Tuning a minibinder against a family 43 glycosyl hydrolase

The binder covered a patch of helices, strands and loops on a family 43 glycosyl hydrolase from Bacteroidota, a surface rich in aromatic side chains mixed with polar and charged ones. All structures and outcomes here were computed rather than measured.

Target sequence: MGSETAISNMQTEGNSKKTMRKPAMLLLTALLLISCTEVNTTDPLDSYKYWAGAKPPDDLKIVNGQYWQSAHWTKEYVLYLKLEPTDEWWDAFLNQNLISPDTDEWTKPGDAPTWFRPSDHSIRYGGGEDFDQGSRYFRDTLTGECYIYEIQL

Starting binder: QKLFKEYTIEEAYDPEKNEIRIPIAYTAIDEDGKFYFYRFVARVPANKKSDELLYLVELLEQTDDPREAKRIIEEIRRLAKEINEEAEQ

The 89-residue binder made most of its contacts through its third strand. There, Phe35, Phe37 and Arg39 lay against the target's helices and formed backbone hydrogen bonds to its Gln96 and Asn97.

The first candidate, P23R+V41Y, seemed to enhance predicted affinity and became the best design so far. On the binder's second strand, Pro23 had rested against target Lys75, whereas arginine lay along Tyr77 and hydrogen-bonded to Tyr67, Gln69 and the Tyr50 backbone. On the third strand, Tyr41 kept valine's contact with target Gln152 and added a hydrogen bond to the Thr74 backbone. Longer, polar-tipped side chains plausibly suited this area, though neither change could be credited separately.

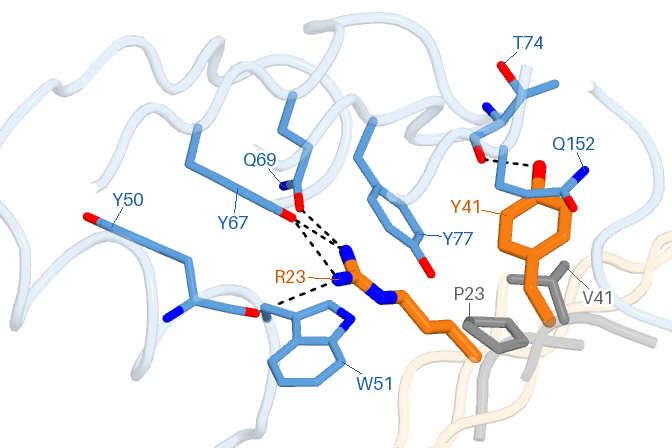
P23R+V41Y near target Tyr67, Gln69, Thr74, Tyr77 and Gln152, with old side chains gray, new ones orange and target residues blue. Dashes in these pictures mark polar contacts in a single prediction; the discussion ignores those that don't recur across predictions.

Consider E19M, which tended to leave modelled binding alone and was not kept. Glu19, on the binder's second strand, had only grazed target Trp73. Methionine settled against the ring, a reasonable hydrophobic pairing that brought no evident benefit.

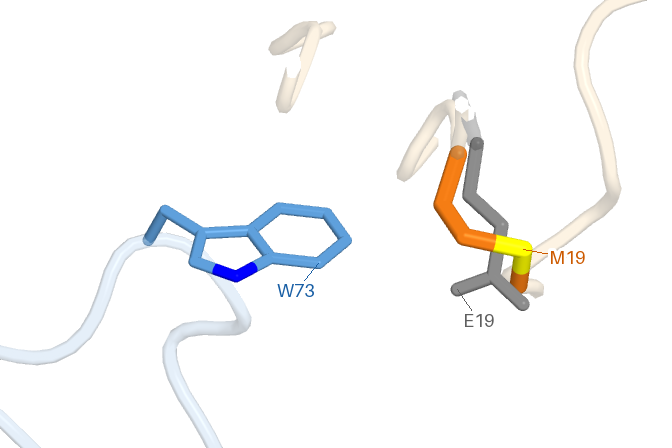
E19M beside target Trp73.

The binder bearing E58D was predicted to stick about as well as the best design so far, which stayed in place. Glu58, in the binder's first helix, had no stable partner. The binder shifted and aspartate formed a salt bridge with the target's Arg21, perhaps too exposed to water to be worth much.

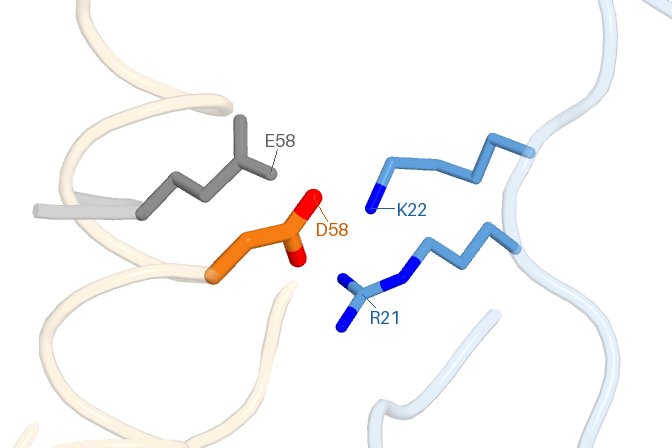
E58D with target Arg21 and Lys22.

For R23L+R43K, the computed outcome was strongly negative. Leucine could not make Arg23's hydrogen bonds and only brushed target Tyr77. On the third strand, Arg43 had lain against target Trp73 and Thr74, while lysine scarcely reached Leu153. Either loss could have contributed.

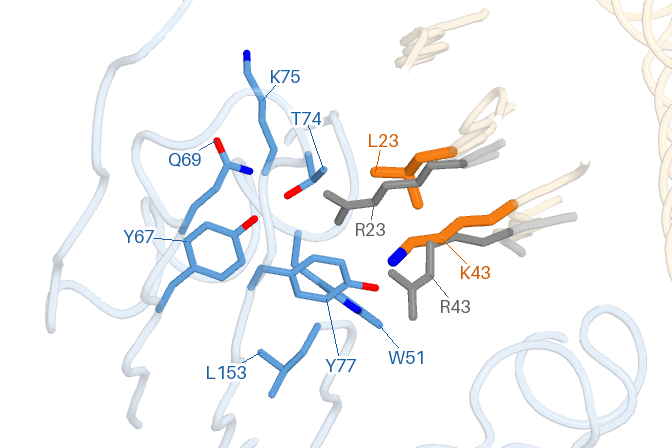
R23L+R43K among target Tyr67, Gln69, Thr74, Tyr77 and Leu153.

D14F+A25Y seemed to diminish predicted affinity sharply. On the binder's first strand, phenylalanine kept Asp14's contact with target Trp73 but not its hydrogen bond. On the second, Ala25 had sat against target Ala52, while tyrosine reached Trp51 and Tyr77, hydrogen-bonding to the latter. The binder moved and its Arg23 lost the bond to Tyr67, so the added bulk may have displaced useful contacts.

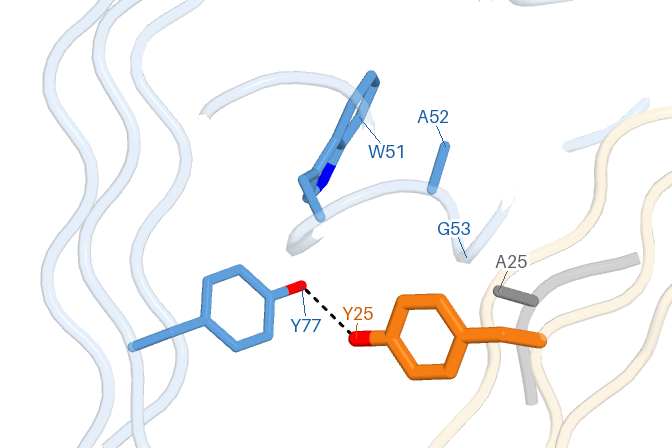
A25Y near target Trp51, Ala52, Gly53 and Tyr77.

Next consider R23L alone, which made modelled binding far worse. Leucine held no lasting contact where arginine had engaged target Tyr50, Tyr67, Gln69 and Tyr77, and binder Arg39 lost its hold on Phe93 and its hydrogen bond to Asn97. This change was therefore enough for a large drop, probably because the site needed arginine's reach and hydrogen-bond donors.

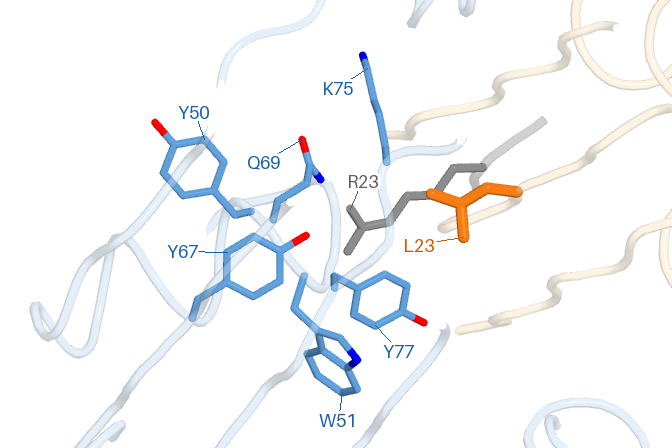
R23L with target Tyr50, Tyr67, Gln69 and Tyr77.

The binder bearing T27V+K81E was expected to stick far worse than the best design so far. On the second strand, valine made firmer contact with target Ala54 than threonine had. In the second helix, Lys81's salt bridge with target Glu129 gave way to two acids close together. Repulsion was a likely culprit, but it was not tested separately.

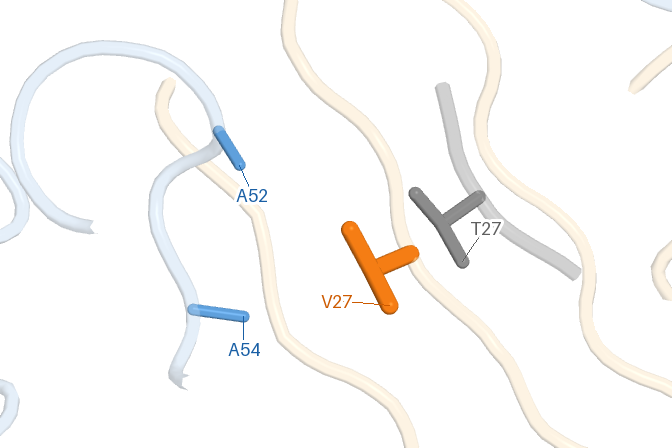
T27V beside target Ala52 and Ala54.

Computed binding for K34M+Y41F came out weaker. Lys34, on the binder's third strand, had only skimmed target Glu88, and methionine found no regular partner. Phe41 touched target Phe131 and Gln152 but, lacking a hydroxyl, lost the bond to the Thr74 backbone. That looked the likelier cause, although the pairing left it uncertain.

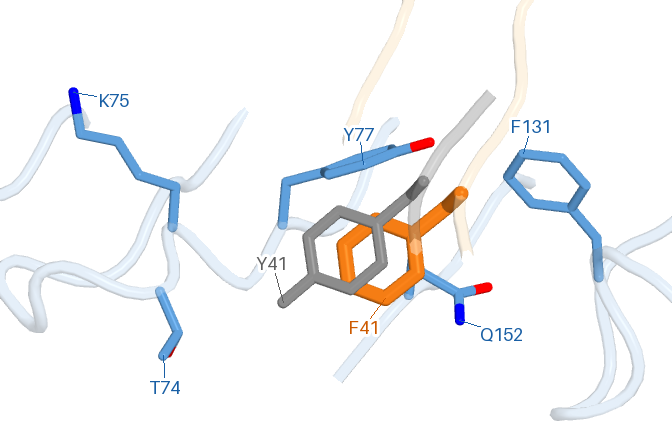
Y41F near target Thr74, Phe131 and Gln152.

A25G appeared to enhance predicted affinity and was carried forward, joining P23R+V41Y in the best design so far. Glycine hardly touched target Ala52 and Gly53, but the binder resettled and its first strand gained contacts. Phe4 met target Lys55, while Glu6 and Thr8 hydrogen-bonded to the backbones of Lys55 and Gly53, respectively. Removing the methyl group may have let the sheet sit closer to that loop.

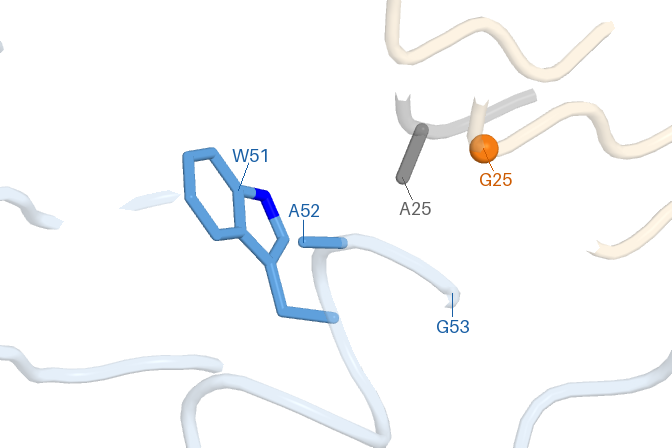
A25G with target Trp51, Ala52 and Gly53.

Then consider I9Q+R43H, which tended to worsen modelled binding. Neither residue at position 9, on the binder's first strand, engaged the target consistently. Arg43 had touched target Thr74 and hydrogen-bonded to the Leu153 backbone, whereas the shorter histidine only grazed Phe131 and Gln133. The new contacts of binder Phe4, Glu6 and Thr8 also disappeared, and either change could have been responsible.

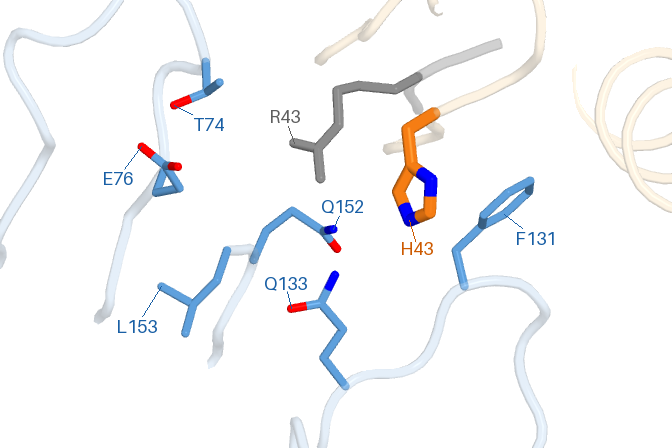
R43H among target Thr74, Phe131, Gln133 and Leu153.

The binder bearing G25F+F35W was predicted to stick much less well than the best design so far. Phe25 reached target Trp51, Tyr77 and Phe131, but the first strand lost its contacts with Gly53 and Lys55. Trp35 kept Phe35's contacts with target Pro57 and Trp89 while losing Ala92 and the backbone bond to Gln96. Either larger ring may have pushed the binder out of position.

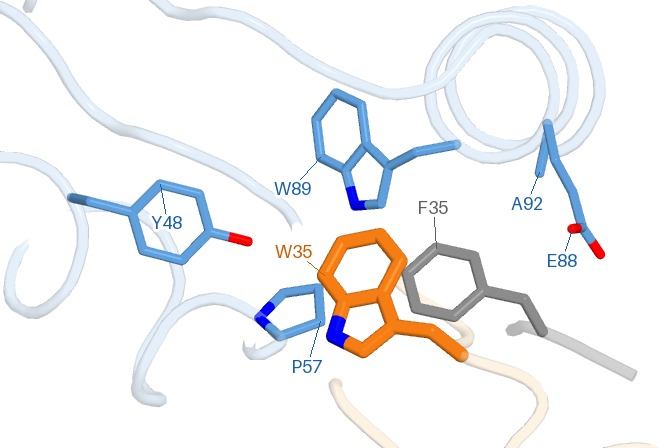
F35W near target Pro57, Trp89 and Ala92.

With R23L made again, now alongside Gly25, the computed outcome was heavily negative. The hydrogen bonds to target Tyr67 and Gln69 vanished, and leucine made only glancing contact with Tyr77. The apparent need for arginine held in both backgrounds.

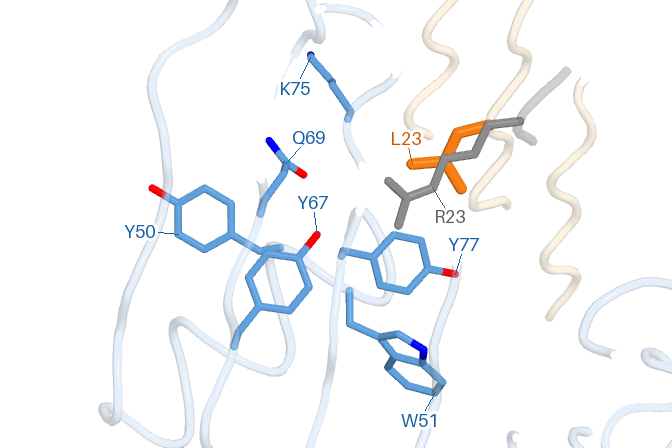
R23L with target Tyr67, Gln69 and Tyr77.

Y38K+R43E seemed to cut predicted affinity greatly. On the binder's third strand, lysine kept Tyr38's contact with target Gln96 and added a hydrogen bond to its backbone. Glu43 lost arginine's contacts with Thr74 and Leu153. An acid plausibly fitted poorly near target Glu76 and the chain's terminal carboxylate, though this change was not isolated.

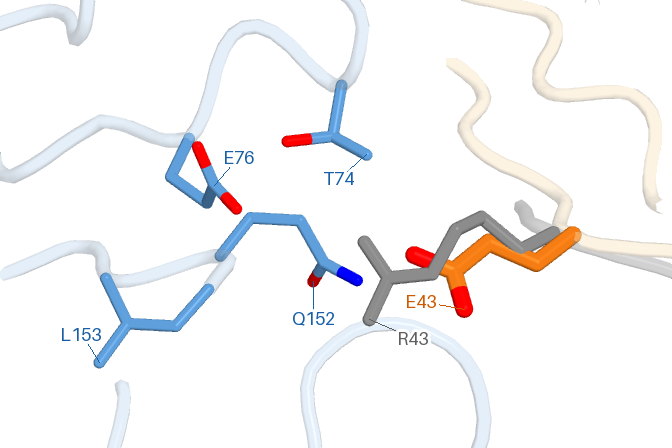
R43E near target Thr74, Glu76, Gln152 and Leu153.

Consider also Y41W, which greatly worsened modelled binding. Tryptophan still lay against target Phe131 and Gln152 but, like phenylalanine earlier, missed the Thr74 backbone bond. The binder shifted and its Arg39 lost a hydrogen bond to target Tyr137. Tyrosine's hydroxyl and moderate size both appeared to matter.

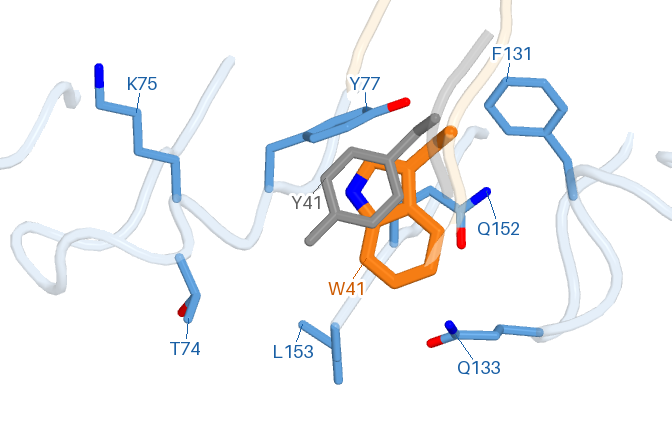
Y41W among target Thr74, Phe131 and Gln152.

The binder bearing F4L+F40A was expected to stick far more weakly than the best design so far. Leucine lost Phe4's contact with target Lys55, and alanine lost Phe40's faint ones with Asp130 and Phe131. Such small losses hardly explained the drop. The rings may also have supported the binder's own fold.

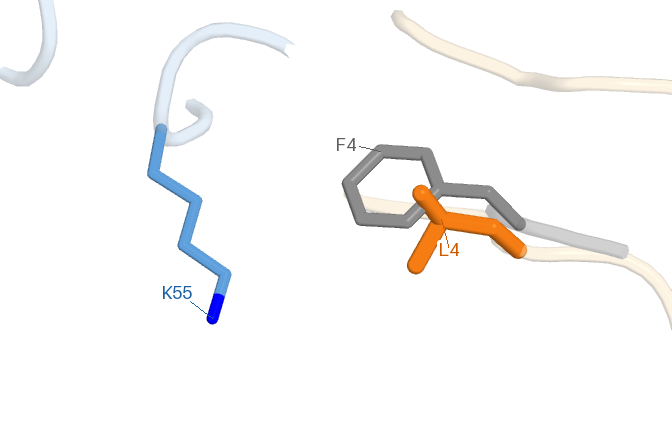
F4L beside target Lys55.

The overall best design was P23R+A25G+V41Y, predicted to bind far better than the start, with a confidently modelled interface.

Final binder: QKLFKEYTIEEAYDPEKNEIRIRIGYTAIDEDGKFYFYRFYARVPANKKSDELLYLVELLEQTDDPREAKRIIEEIRRLAKEINEEAEQ

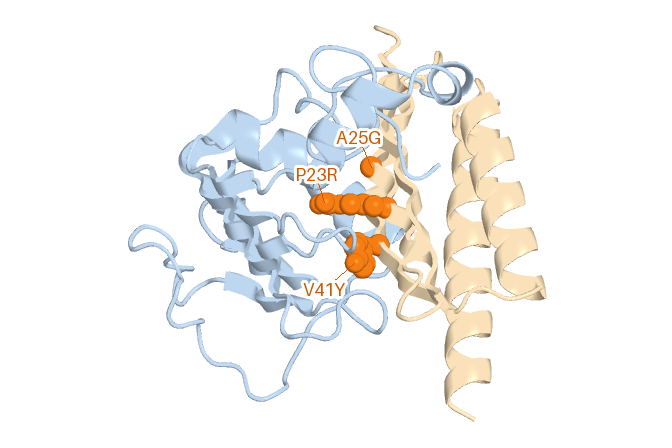
The final complex, with the target pale blue, the binder pale orange and side chains that differ from the start shown as orange spheres.

For this target, the predictions favored arginine at binder position 23 to reach target Tyr67 and Gln69, glycine at 25 beside Ala52 and Gly53, and tyrosine at 41 to bond with the Thr74 backbone. These sat around a retained core, with binder Phe35 and Phe37 against target Trp89 and its neighbors, and binder Arg39 paired with Glu150, though 37 and 39 were never varied. Changes made only in pairs gave weaker support for keeping binder Phe4, Phe35, Phe40, Arg43 and Lys81.

The predictions argued against leucine at 23 and tryptophan at 41 and, less firmly, against aromatic rings at 25, phenylalanine at 41 and acids at 43 or 81. Extra contacts from 19 or 58 brought no computed gain.